# Interface changes in an antibody Fv against a fatty-acid–CoA ligase

The target was long-chain-fatty-acid–CoA ligase from *Cupriavidus basilensis*.

Target sequence: MDARGFVRILDRKKDMVLVSGFNVYPNEIEEVIARLAGVGECAVVGIADARSGEVVKAFIVRTPGGELTEEMVLLHCRESLAAYKVPKAIEFIAELPKSTVGKILRRHLHETQDQ

Starting Fv, numbered sequentially along each chain: VH: QVQLQQSGAELMKPGASVKISCKATGYTFTNHSIEWVKQRPGHGLEWIGEIRALNGNTHYNEKFKGKATFTADKSSNTAYMQLSSLTSEDSAVYYCARLSIRGGVYRFYWGQGTSVTVSS VL: DIKMTQSPSSMYASLGERVTITCKASQDINNYLNWFQQKPGKSPKTLIYRATNLLDGVPSRFSGSGSGQDYSLTISSLEYEDMGIYYCLQTNSLTMTFGSGTKLEIK

All structures and outcomes were computational predictions, not laboratory measurements.

## Heavy-chain CDR2 and the CDR3 loops

In round 1, heavy-chain L99->S was predicted to compromise binding severely relative to the starting design, which remained the reference. L99 had rested against target E111, and the variant could not be placed reliably. A small polar serine may have left the loop poorly supported.

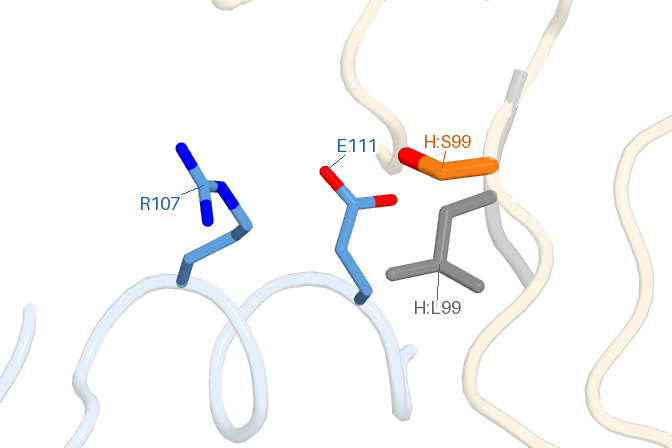
Heavy-chain L99->S overlaid on the earlier pose, with the old side chain gray, the new one orange and target R107 and E111 blue. Only one of the repeated predictions is pictured each time, with dashes for its possible hydrogen bonds; the discussion ignores those that don't recur across predictions.

Round 2 paired heavy-chain N57->Q with light-chain N92->L, and predicted affinity improved, making this the reference. N57 had only grazed target K14, whereas the longer glutamine hydrogen-bonded to its backbone. L92 kept the contact with target S99 and reached target L105, a suitably nonpolar partner. Either change could have supplied the gain.

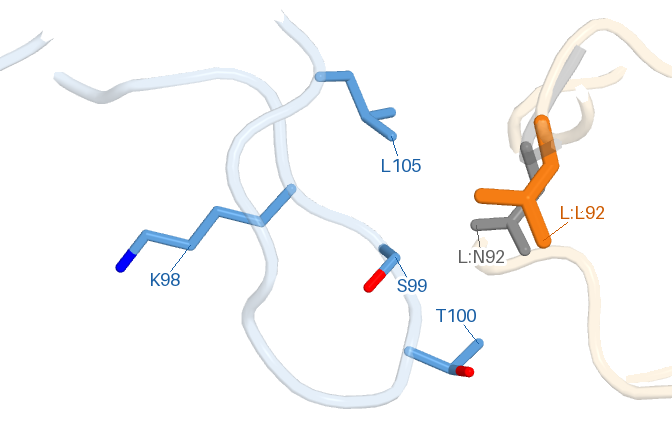
Light-chain N92->L with target K98, S99, T100 and L105.

In round 3, heavy-chain R52->F with light-chain T91->H was expected to lower affinity sharply. R52 had hydrogen-bonded to the target G46 backbone and lain against target H110, while the T91 backbone bonded to target H108. No dependable complex emerged, and the pair was dropped.

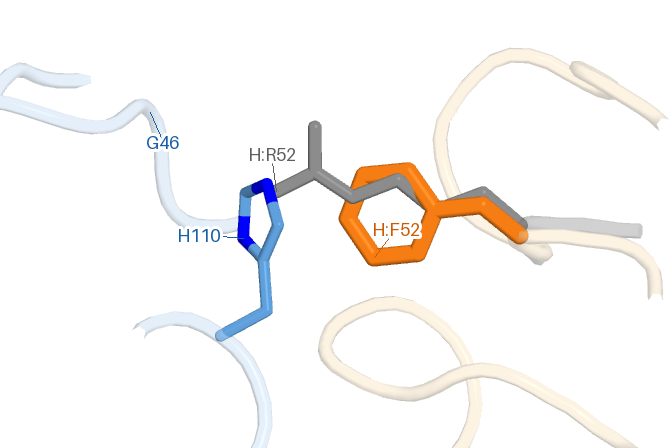
Heavy-chain R52->F with target G46 and H110.

Round 4 combined heavy-chain S100->Y and R102->K with light-chain D28->N, and was predicted to come out far behind the reference. S100 had skimmed target E111, R102 had formed a salt bridge with target D114, and D28 had touched target T100. The discarded variant had no reliable pose, leaving the cause unresolved.

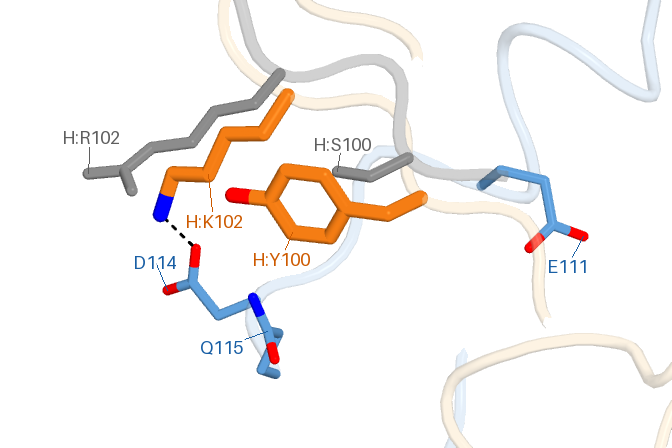
Heavy-chain S100->Y and R102->K with target E111, D114 and Q115.

Round 5 set heavy-chain R52->F alone against the reference, and its computed binding was far inferior. The complex was again uncertain, and the reference stood. Phenylalanine cannot donate arginine's hydrogen bond to target G46, which may have mattered in this background.

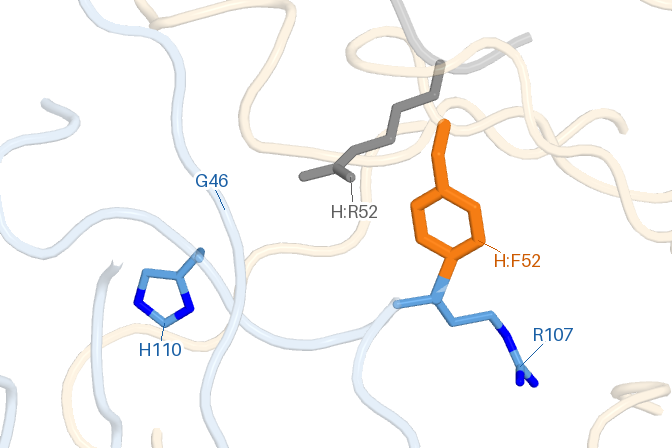
Heavy-chain R52->F with target G46, R107 and H110.

## Around the target helix at R107–T112

In round 6, heavy-chain S33->Y with E50->D was predicted to be about neutral for binding and was not adopted. Y33 kept a backbone hydrogen bond to target E111 but traded serine's side-chain bond for packing against target R107 and H110. The shorter D50 preserved the salt bridge to target R107. Gains and losses may have balanced.

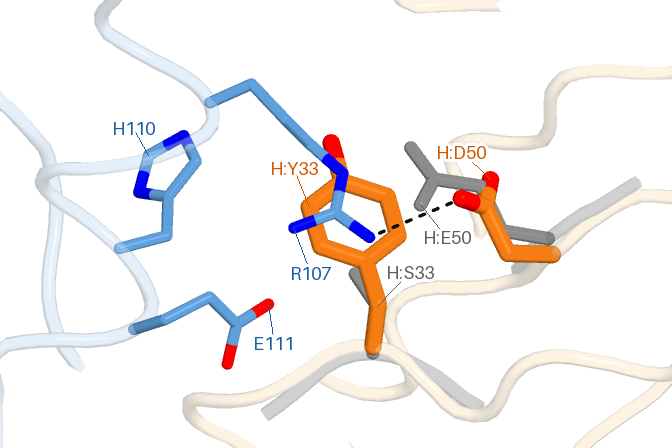
Heavy-chain S33->Y and E50->D with target R107, H110 and E111.

In round 7, heavy-chain S33->Y and E50->D plus light-chain T91->H were predicted to improve binding, and all three entered the reference. Y33 and D50 behaved as before. H91 kept threonine's backbone bond to target H108 and added one from its ring. Comparison with round 6 pointed to T91->H as the source of the gain in this background, plausibly through that added bond.

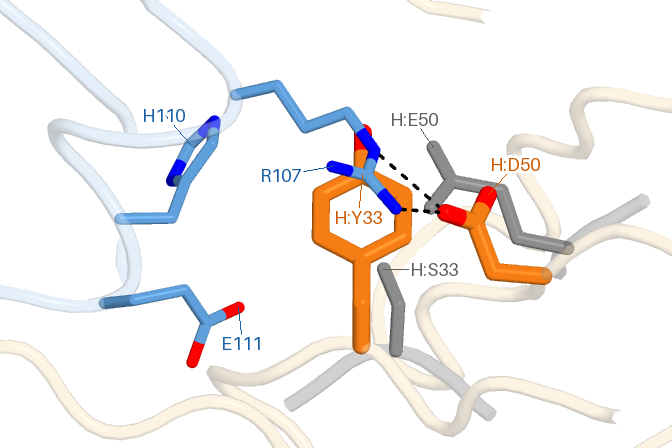
Heavy-chain S33->Y and E50->D beside target R107, H110 and E111.

Round 8 introduced heavy-chain H32->R and R52->Y, and predicted affinity declined, so neither was kept. R32 replaced histidine's hydrogen bond to target E111 with a salt bridge but no longer packed against target Q115. Y52 maintained contact with target H110 while losing the bond to target G46. The new charge pair apparently did not offset the costs.

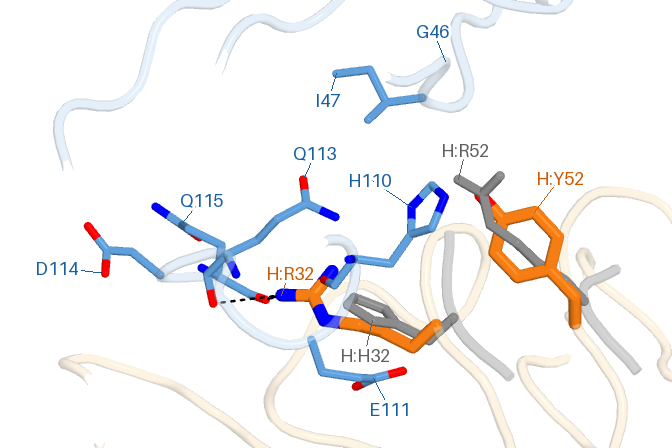
Heavy-chain H32->R and R52->Y with target G46, H110, E111, Q113 and Q115.

In round 9, heavy-chain R52->F with light-chain A51->G was expected to raise affinity, and both were carried forward. F52 lay against target H110 without arginine's hydrogen bonds, and light-chain position 51 had no steady target contact before or after. The contacts did not explain the contrast with rounds 3 and 5. The newly acquired heavy-chain Y33 and D50 may have accommodated phenylalanine, or G51 may have helped indirectly.

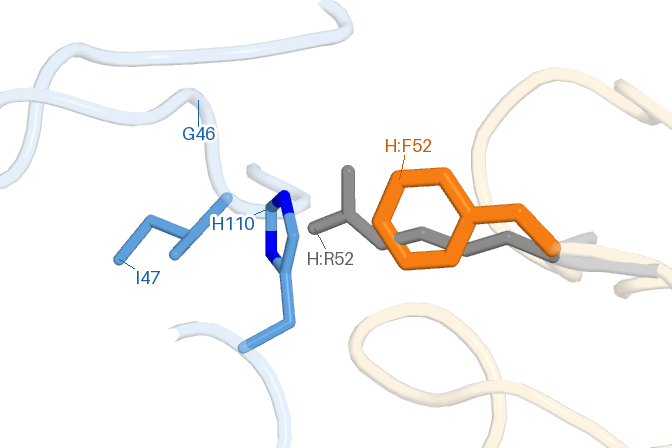
Heavy-chain R52->F with target G46, I47 and H110.

## The CDR1 loops and surrounding contacts

Round 10, heavy-chain T28->N with R102->Y, was predicted to finish about level with the reference, which was retained. N28 still touched target Q115, and Y102 still touched target D114, suggesting some tolerance along the target's tail.

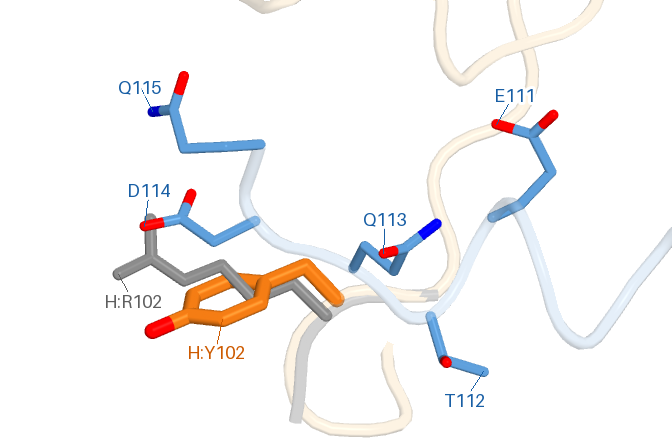
Heavy-chain R102->Y with target E111 through Q115.

Round 11 compared heavy-chain N31->E and Y33->A plus light-chain Y32->V with the reference, and modelled binding was far poorer. N31 had bonded to the target A48 backbone, Y33 had covered target R107 and H110, and Y32 had contacted target K98, L105 and H108. The variant lacked a credible pose and was dropped. Removing both rings may have stripped away important packing, although no change was isolated.

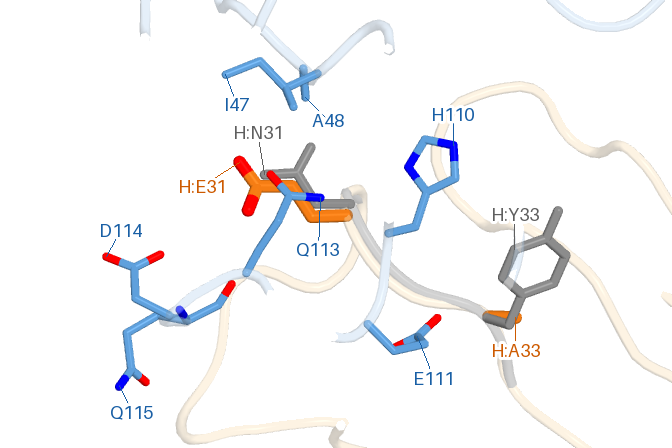
Heavy-chain N31->E and Y33->A overlaid on the earlier pose, with target I47, A48, H110 and E111.

In round 12, heavy-chain T30->A was predicted to benefit binding and joined the reference. Threonine and alanine each merely brushed target A48, so the contacts offered no explanation. An indirect effect on loop shape was possible.

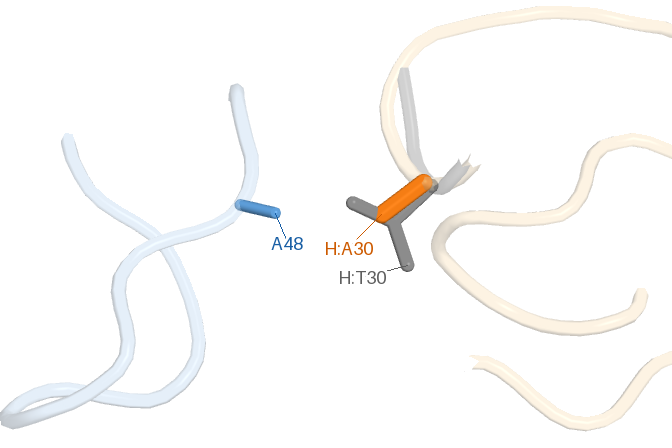
Heavy-chain T30->A with target A48.

In round 13, heavy-chain H32->L and L99->H with light-chain L92->W were predicted to impair binding greatly and were rejected. No trustworthy complex was obtained. Leucine could not reproduce the hydrogen bonds from H32 to target H110, E111 and Q115. L99 had only grazed target H108 and E111, while tryptophan may have crowded the L92 site at target S99 and L105. Any of these changes could have contributed.

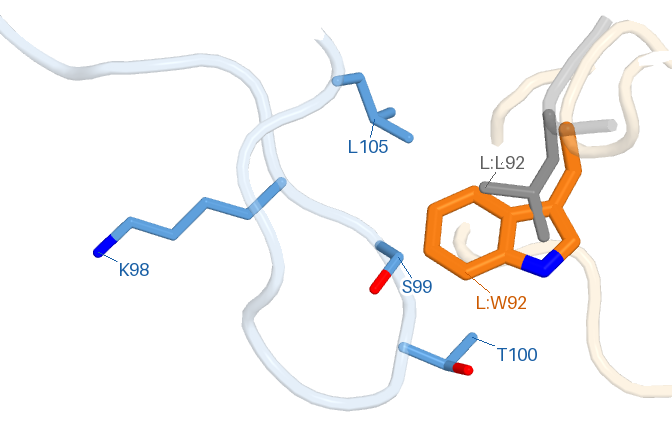
Light-chain L92->W overlaid on the earlier pose, with target K98, S99, T100 and L105.

## Heavy-chain contacts near target I47 and E111

Round 14 made heavy-chain L54->G, and predicted affinity fell below that of the reference, which stood. Leucine had packed against target I47, A48 and E54, whereas glycine scarcely reached A48. Heavy-chain N31 also lost contact with target I47. These target strands appeared to favor nonpolar bulk.

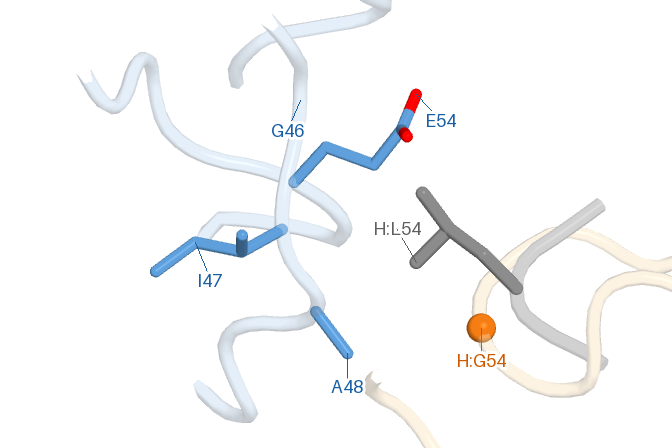
Heavy-chain L54->G with target G46, I47, A48 and E54.

In round 15, heavy-chain H32->N was expected to lower affinity greatly and was discarded. Asparagine still touched target E111 but lost histidine's hydrogen bonds to it and to the target H110 and Q115 backbones. Heavy-chain T28 and R102 also lost packing against the target's tail, suggesting that histidine helped hold that segment in place.

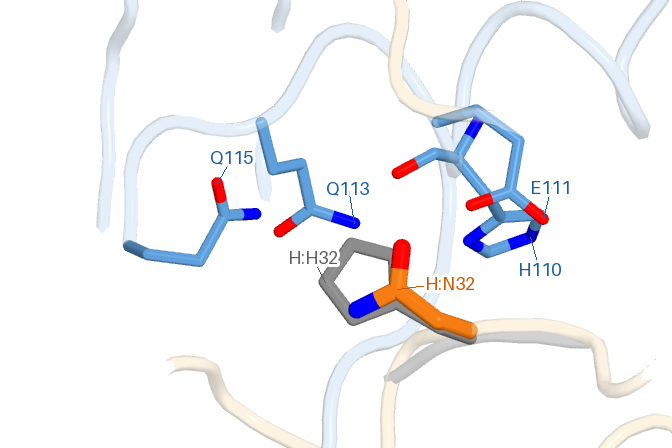
Heavy-chain H32->N with target H110, E111, Q113 and Q115.

In round 16, heavy-chain I101->F was predicted to fall far behind the reference and was not kept. Phenylalanine retained isoleucine's contacts with target H108, E111 and T112 and also reached target P97 and L109. However, heavy-chain H32 lost target Q115, and heavy-chain L54 lost target I47. The larger ring may have gained local contact by unsettling the wider interface.

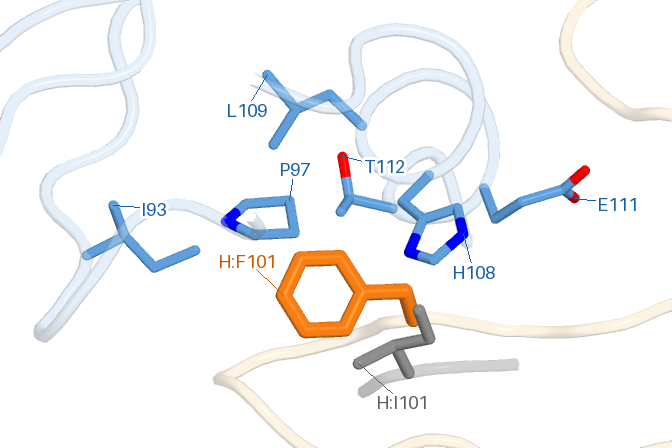
Heavy-chain I101->F with target I93, P97, H108, L109, E111 and T112.

Round 17 set heavy-chain R98->N against the reference, and its computed binding was inferior, so arginine stayed. The salt bridge to target E111 became a hydrogen bond, and heavy-chain H32 lost its bond to the target Q115 backbone. A positive charge seemed to suit that glutamate better than a neutral amide.

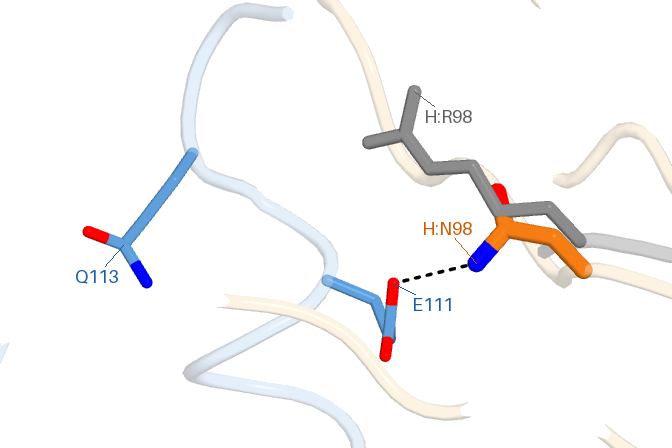
Heavy-chain R98->N with target E111 and Q113.

## The whole interface

The best design carried heavy-chain T30->A, S33->Y, E50->D, R52->F and N57->Q, with light-chain A51->G, T91->H and N92->L. Its interface was modelled with confidence, and it was predicted to bind far better than the starting Fv.

Best design: VH: QVQLQQSGAELMKPGASVKISCKATGYTFANHYIEWVKQRPGHGLEWIGDIFALNGQTHYNEKFKGKATFTADKSSNTAYMQLSSLTSEDSAVYYCARLSIRGGVYRFYWGQGTSVTVSS VL: DIKMTQSPSSMYASLGERVTITCKASQDINNYLNWFQQKPGKSPKTLIYRGTNLLDGVPSRFSGSGSGQDYSLTISSLEYEDMGIYYCLQHLSLTMTFGSGTKLEIK

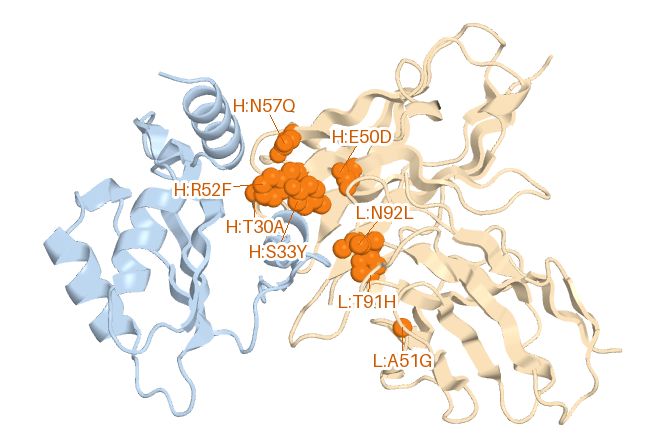
The whole complex, with the target pale blue, the binder pale orange and side chains differing from the start as orange spheres.

The predictions favored complementary charges along the target helix: acidic heavy-chain E35 and D50 at target R107, and basic heavy-chain R98 at target E111. They also favored hydrogen-bonding histidines, with heavy-chain H32 linking the helix to the tail and light-chain H91 engaging target H108.

For packing, they preferred medium-sized aliphatic side chains at heavy-chain L54, L99 and I101. Light-chain L92 and Y32 and heavy-chain Y33 added nonpolar and aromatic surface, although their separate contributions were not established. Heavy-chain F52 was favored only in company with other changes.

The predictions argued against shrinking heavy-chain L54 or L99, replacing heavy-chain H32, neutralizing heavy-chain R98, or enlarging heavy-chain I101 to phenylalanine, where added local contact came with losses elsewhere.